The target is a thioredoxin family protein from Candidatus Cloacimonadota.

Target sequence: MEEIKVLGSGCTKCKMLFDNAKKAAAMSTKPVSVEYVDDIDKILDFGIMVTPALVINKKVVAAGKVLSAQKILEMLN

Starting antibody Fv, numbered sequentially along each chain: VH: EVQLVESGGGLVQPGGSLRLSCAASGFSLSYGFTHWVRQAPGKGLEWVAYIYPRKGITSYADSVKGRFTISADTSKNTAYLQMNSLRAEDTAVYYCARLGLIFDKDGAIPSAYWGQGTLVTVSS VL: DIQMTQSPSSLSASVGDRVTITCRASQSTDFPVAWYQQKPGKAPKLLIYSDDTLQSGVPSRFSGSRSGTDFTLTISSLQPEDFATYYCQQQYTGNGMTFGQGTKVEIK

Computed backbone of the complex, before any changes:
Amino acid sequence: MEEIKVLGSGCTKCKMLFDNAKKAAAMSTKPVSVEYVDDIDKILDFGIMVTPALVINKKVVAAGKVLSAQKILEMLN
Amino acid sequence: EVQLVESGGGLVQPGGSLRLSCAASGFSLSYGFTHWVRQAPGKGLEWVAYIYPRKGITSYADSVKGRFTISADTSKNTAYLQMNSLRAEDTAVYYCARLGLIFDKDGAIPSAYWGQGTLVTVSS
Amino acid sequence: DIQMTQSPSSLSASVGDRVTITCRASQSTDFPVAWYQQKPGKAPKLLIYSDDTLQSGVPSRFSGSRSGTDFTLTISSLQPEDFATYYCQQQYTGNGMTFGQGTKVEIK
Repeated sequence: MEEIKVLGSGCTKCKMLFDNAKKAAAMSTKPVSVEYVDDIDKILDFGIMVTPALVINKKVVAAGKVLSAQKILEMLN
Repeated sequence: EVQLVESGGGLVQPGGSLRLSCAASGFSLSYGFTHWVRQAPGKGLEWVAYIYPRKGITSYADSVKGRFTISADTSKNTAYLQMNSLRAEDTAVYYCARLGLIFDKDGAIPSAYWGQGTLVTVSS
Repeated sequence: DIQMTQSPSSLSASVGDRVTITCRASQSTDFPVAWYQQKPGKAPKLLIYSDDTLQSGVPSRFSGSRSGTDFTLTISSLQPEDFATYYCQQQYTGNGMTFGQGTKVEIK
């Protein structure tokens, strides 16, 4: 099971990244879970200094930007 | 209004000790990382340490490990840097900084708040 | 750990010039960069975060970009008040803070 987490404060970019992550999960041939994380302590455990951030399998792969669903899908393969 | 005010700098002999304070207002130090960053005269910015009081997390630059201790008193909303076994190369302006996200009751906001700095001079 | 190397270390330019400062990461990174301006005797001031997002109140002549491991601060038309030292900073706290060594901009 691939795991995607979107770390977000509820901002517009955070919602956009979450939507794109869900689209990428739907496009994937692998089982993928997608979670939106807004818990302050959990977000800061990843060391980010800006939101949104994209986490794939416990590794931050982007921060401070909105990746397209296609770009996210490429990171899953 | 977010504000950070450093105090406690001064002249100290090599091998001596000094304690710096960083009084915060407009946000709670308990949530998130508060940093000490120093700048030697004519030099660049050097990260020294951070603390996340709520989670009990601290970290130090290699150049200060074992000599410096960062702490916080959340009831006073104040962070501290205890500096022991001071060396000439520790001479710098020391800034307290809140870099990254500040979390309060209204959510997370991007931030870069610095105090005014306090000068530490280590000299014979 | 990632090292951030700024170039040039200093530059001189005339009012109205386009100025470009580069910060290079020692390896590929998924974390963005912030840019700070520091004037003598003052604390650093945030100009740009998340590679290219302008901080509120910062003049639009400042911009940031990223290409691979290269992060760039551009001043499109240098003004007398832009005399300062500029620092990049990797926006990641897991291993402490990583700053570039700074670029001093002098007005001719």

All structures and binding effects here are computed predictions rather than measurements.

What is the verdict on light-chain F31V with Q91F? Unfavorable: predicted binding is far weaker than for the starting design, the first parent sequence. Phe31 in CDR-L1 rests on target Ile48 and Val60, and Gln91 in CDR-L3 on target Met49. The mutant cannot be placed reliably, so its contacts are unknown.

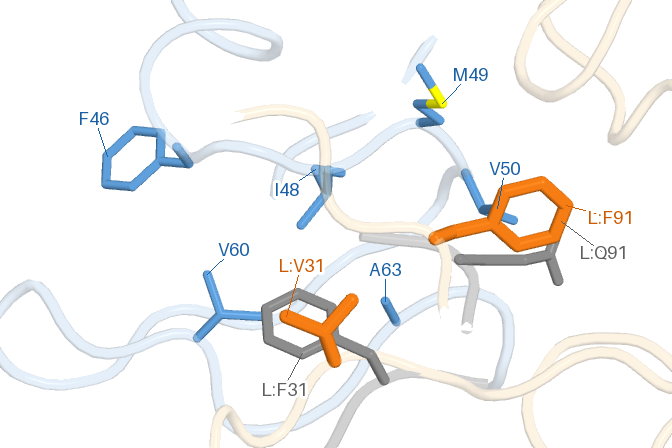
Light-chain Q91F and F31V near target Ile48, Met49 and Val60, with old side chains gray, new ones orange and target residues blue. Each close-up shows one of several predicted models, with close polar atoms joined by dashes; a bond that most other predictions lack is treated as absent in the text.

Should heavy-chain Y31K with F103M bind worse than the parent sequence? Yes, it is predicted to. Lys31 forms a salt bridge with target Asp41, which Tyr31 only grazes, and Met103 meets target Ile40 as Phe103 does. But heavy-chain Tyr52 and Arg54 lose their bonds to Asp41, so the new charge may merely displace existing partners.

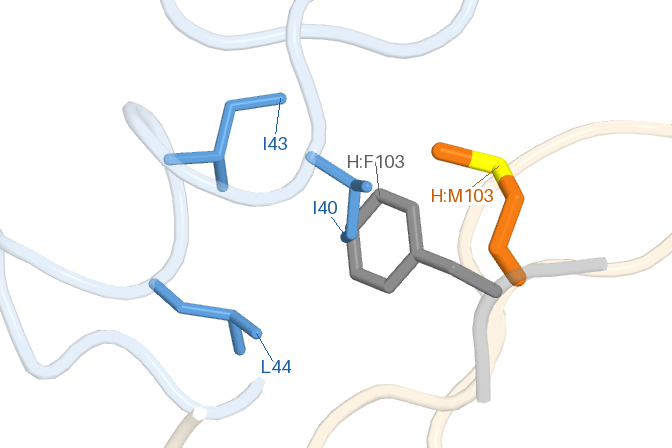
Heavy-chain F103M beside target Ile40, Ile43 and Leu44.

True or false: heavy-chain G100L with light-chain P32T, D51W and M97I would outperform the parent sequence. False, it is predicted to fall far short. In the parent, Pro32 lies against target Val50 and Ala63, Met97 against target Met49, and the other two make only glancing contact. No trustworthy pose emerges to explain the loss.

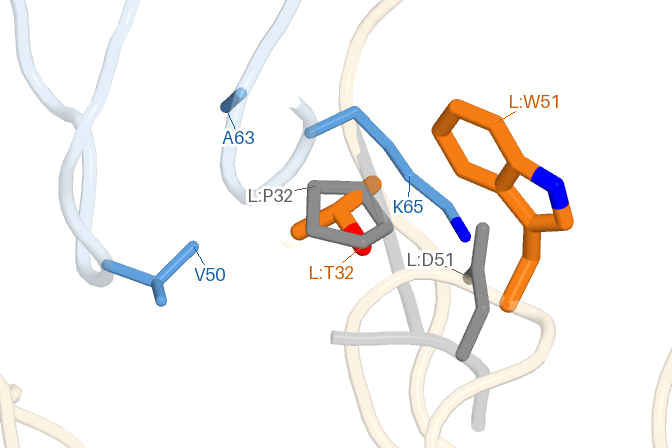
Light-chain P32T and D51W with target Val50, Ala63 and Lys65.

Does heavy-chain F103W with light-chain T93Y gain affinity? No, predicted affinity drops sharply. Both larger rings reach further, Trp103 to target Asp38 and Tyr93 to target Ile48. However, the Thr93 side-chain hydrogen bond to the backbone of target Gly47 disappears, and light-chain Pro32 leaves target Val50. Added bulk may not repay a lost close fit.

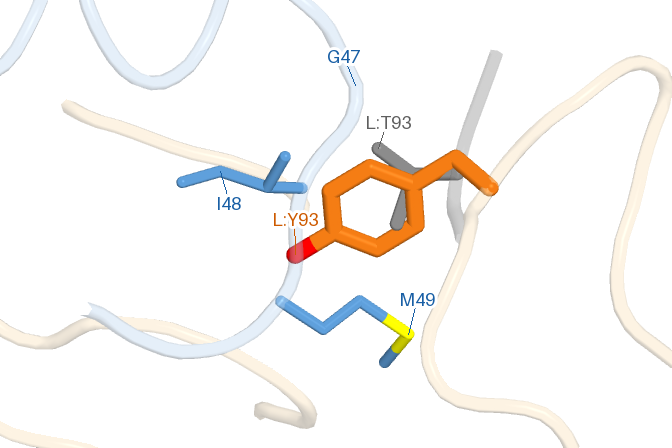
Light-chain T93Y beside target Gly47, Ile48 and Met49.

What is the verdict on heavy-chain Y52R with light-chain P32S? Favorable: predicted binding is stronger, and this mutant becomes the parent sequence. In CDR-H2, Tyr52 hydrogen-bonds to target Asp41, whereas Arg52 forms salt bridges with both Asp41 and Asp45 on that acidic helix. Ser32 has the backbone NH that proline lacks and hydrogen-bonds to the backbone of target Ala63. Light-chain Asp30 also pairs with target Lys65. Either replacement could be responsible.

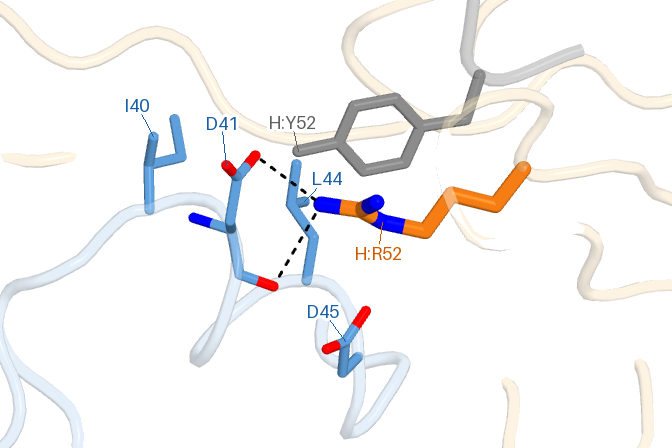
Heavy-chain Y52R with target Ile40, Asp41, Leu44 and Asp45.

Should heavy-chain I57T and A108I with light-chain Y92V and G94W bind worse than the parent sequence? No, it is expected to bind better, and all four are carried forward. In CDR-H3, Ile108 trades alanine's backbone hydrogen bond to target Ser9 for packing against Ser9 and Ile40. Val92 gives up tyrosine's contacts with target Gly47, Ile48 and Val60, but Trp94 now covers Val60. Thr57 makes no lasting contact. Better coverage of nonpolar surface plausibly contributes.

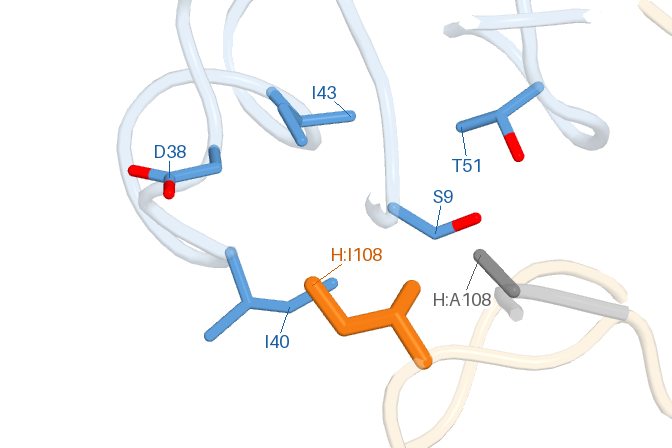
Heavy-chain A108I among target Ser9, Asp38, Ile40, Ile43 and Thr51.

True or false: light-chain T29I with T93V would outperform the parent sequence. False, it is predicted to underperform. Position 29 only brushes target Lys65 either way. Val93 keeps threonine's shape and its contact with target Met49, but has no hydroxyl to offer target Gly47, bonding through its backbone instead. Heavy-chain Phe103 also slips off target Ile40.

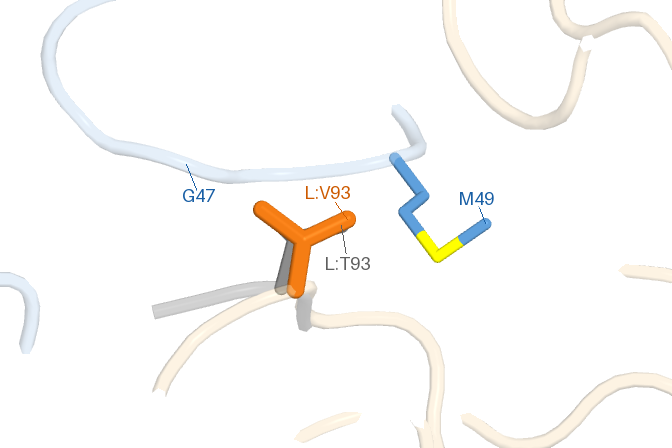
Light-chain T93V beside target Gly47 and Met49.

Does heavy-chain I102R with light-chain T29I gain affinity? No, modelled affinity falls. Position 102 has no stable target contact before or after, and Ile29 stays marginal. Light-chain Met97 loses target Met49, but the contacts explain little. T29I recurs from the previous mutant, making it a suspect without isolating it.

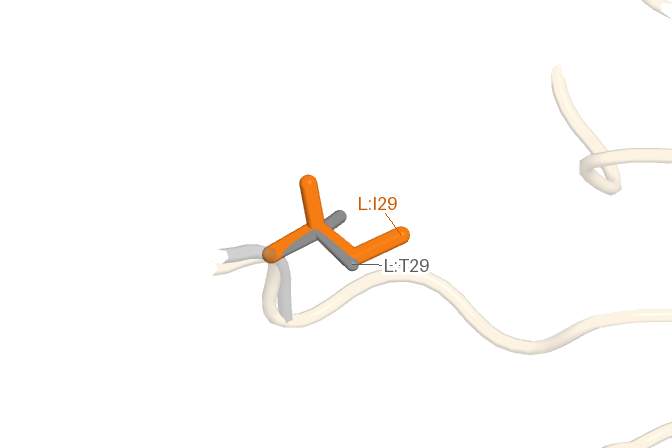
Light-chain T29I, with no target residue close enough to be drawn.

What is the verdict on heavy-chain Y31F, F33Y and L101I with light-chain T93N? Indifferent: predicted binding hardly changes, and the parent sequence stays. Phe31 reaches target Ile40, and Tyr33 hydrogen-bonds to the backbone of target Leu44. Ile101 exchanges leucine's packing along target Ile48 to Thr51 for backbone hydrogen bonds with Met49 and Thr51, while Asn93 loses the hydrogen bond to target Gly47. Gains and losses may cancel.

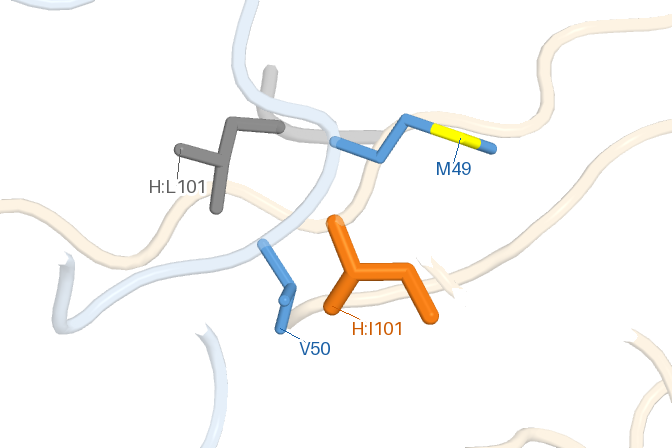
Heavy-chain L101I near target Met49 and Val50, with the old binder laid onto the new pose.

Should heavy-chain R52W with light-chain D30N, F31D and Y49L bind worse than the parent sequence? Yes, far worse by prediction. Trp52 lies on the acidic helix without arginine's salt bridges, and neutral Asn30 loses those to target Lys65 and Lys71. Asp31 abandons phenylalanine's packing along target Val60 to Ala63, a nonpolar strand that probably suits a charge poorly. Framework position 49 remains peripheral.

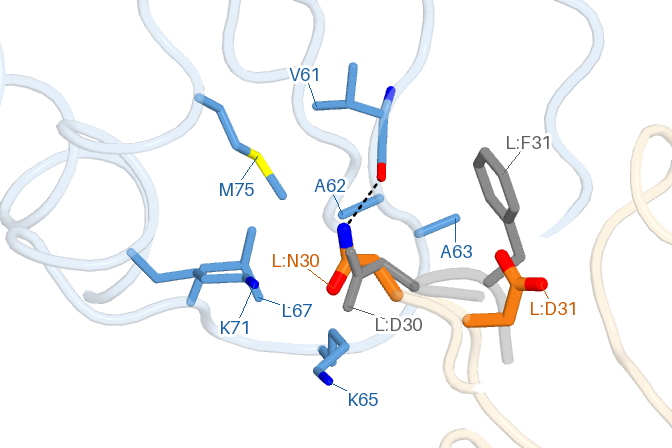
Light-chain D30N and F31D near target Val61, Ala62, Ala63, Lys65 and Lys71.

True or false: heavy-chain R52V and I108V with light-chain S50D and Q91W would outperform the parent sequence. False, its predicted binding is weaker. Asp50 gains a salt bridge to target Lys13, and Trp91 contacts target Met49 where Gln91 meets Val50. These apparently cannot offset the losses: Val52 keeps only target Leu44, and the shorter Val108 no longer reaches target Ile40.

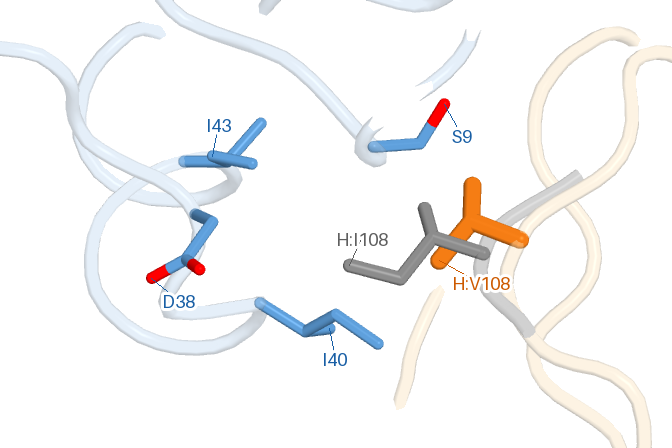
Heavy-chain I108V with target Ser9, Asp38, Ile40 and Ile43.

Does heavy-chain R52Y, K55H and L101Y with light-chain T29E gain affinity? No, predicted affinity falls steeply. Tyr52 and His55 give up their positions' salt bridges to the acidic helix, though His55 hydrogen-bonds to target Asp45. Tyr101 shifts toward target Leu44 and off Val50 and Thr51. Glu29 merely skims target Lys65 and Lys71. Lost charge pairing is a likely contributor.

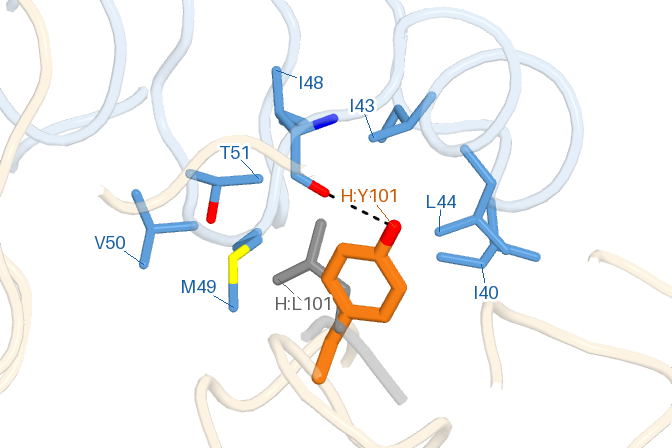
Heavy-chain L101Y among target Leu44, Ile48, Met49, Val50 and Thr51.

What is the verdict on heavy-chain R52K with G100L? Unfavorable: computed binding is much weaker. Lys52 keeps the charge but forms neither salt bridge, only a hydrogen bond to the backbone of target Asp45. Arginine's broad guanidinium group may be better at spanning two carboxylates. Leu100 loses glycine's faint touch on target Met49, and neighboring Leu101 leaves target Ile48, so a distorted CDR-H3 could also be responsible.

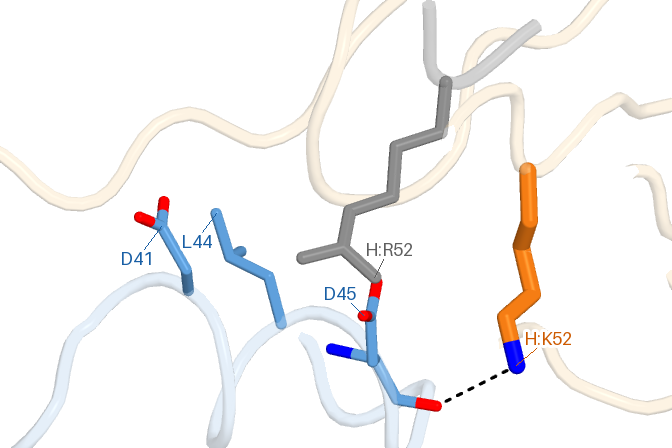
Heavy-chain R52K beside target Asp41, Leu44 and Asp45.

Should light-chain S32G with M97F bind worse than the parent sequence? Yes, it is expected to bind far worse. Gly32 retains the backbone bond to target Ala63 but loses contact with Gly64. Phe97 still meets target Met49, while light-chain Gln89 no longer does. These modest changes do not readily explain so large a drop.

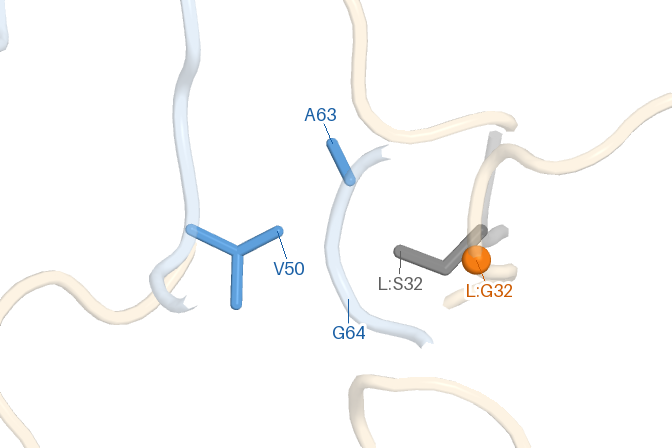
Light-chain S32G with target Val50, Ala63 and Gly64.

True or false: heavy-chain L101Q with light-chain S32L, Y49R and T93L would outperform the parent sequence. False, it is predicted to trail far behind. Gln101 replaces much of leucine's packing with hydrogen bonds to target Met49 and Thr51, and Arg49 and Leu93 have no stable contacts. Leu32 touches target Ala63 to Lys65, but both it and light-chain Asp30 lose their backbone bonds to Ala63, suggesting that bulk pushes the loop away.

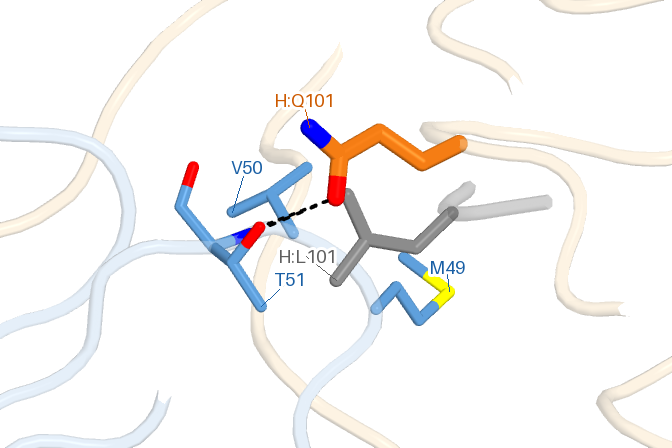
Heavy-chain L101Q near target Met49, Val50 and Thr51, with the old binder laid onto the new pose.

Does light-chain D30I with F31Y gain affinity? No, predicted affinity is greatly reduced. Ile30 lies along target Val60 to Ala62 but forfeits both lysine salt bridges and the backbone bond to target Ala63. Tyr31 only grazes the strand that Phe31 covers, and light-chain Ser32 loses Ala63 too. CDR-L1 appears to come unseated as a unit.

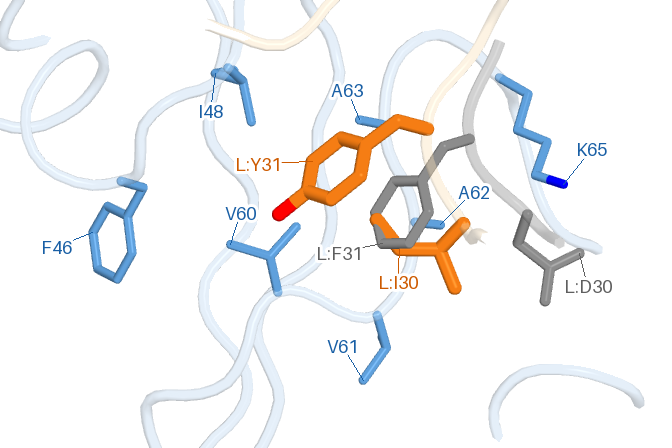
Light-chain D30I and F31Y near target Val60 to Ala63 and Lys65.

The best design overall carries heavy-chain Y52R, I57T and A108I with light-chain P32S, Y92V and G94W. It is predicted to bind far better than the start, with moderate confidence in the modelled interface.

Its sequence: VH: EVQLVESGGGLVQPGGSLRLSCAASGFSLSYGFTHWVRQAPGKGLEWVAYIRPRKGTTSYADSVKGRFTISADTSKNTAYLQMNSLRAEDTAVYYCARLGLIFDKDGIIPSAYWGQGTLVTVSS VL: DIQMTQSPSSLSASVGDRVTITCRASQSTDFSVAWYQQKPGKAPKLLIYSDDTLQSGVPSRFSGSRSGTDFTLTISSLQPEDFATYYCQQQVTWNGMTFGQGTKVEIK

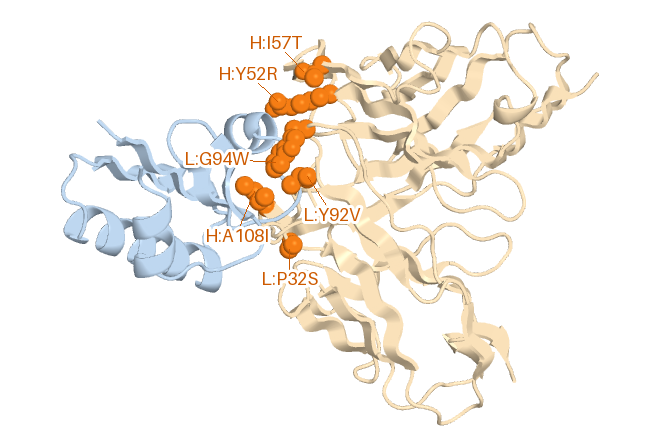
The whole final complex, with the target pale blue, the binder pale orange and side chains that differ from the start as orange spheres.

Because the replacements always come in groups, the preferences at single positions are inferences. The predictions favor positive charge facing target Asp41 and Asp45, supplied by heavy-chain Arg52, Arg54 and Lys55. Every mutant that gives up Arg52 fares worse, even with lysine in its place.

Along the target's Val60 to Lys65 stretch, they favor light-chain Asp30 for pairing with target Lys65 and Lys71, Phe31 for nonpolar packing, and a small Ser32 that permits backbone bonding to target Ala63. Light-chain Trp94 adds cover over target Val60.

Between these regions, they favor medium-sized hydrophobic side chains: heavy-chain Leu101, or perhaps isoleucine, at target Ile48 to Thr51, and light-chain Met97 at target Met49. Heavy-chain Phe103 and Ile108 cover target Ile40, and light-chain Thr93 suits target Gly47, although asparagine appears in a mutant that ties.

The predictions discourage leucine at heavy-chain 100, bulk at light-chain 32 or 93, and new contacts bought at the cost of the established salt bridges or the backbone pairing with target Ala63.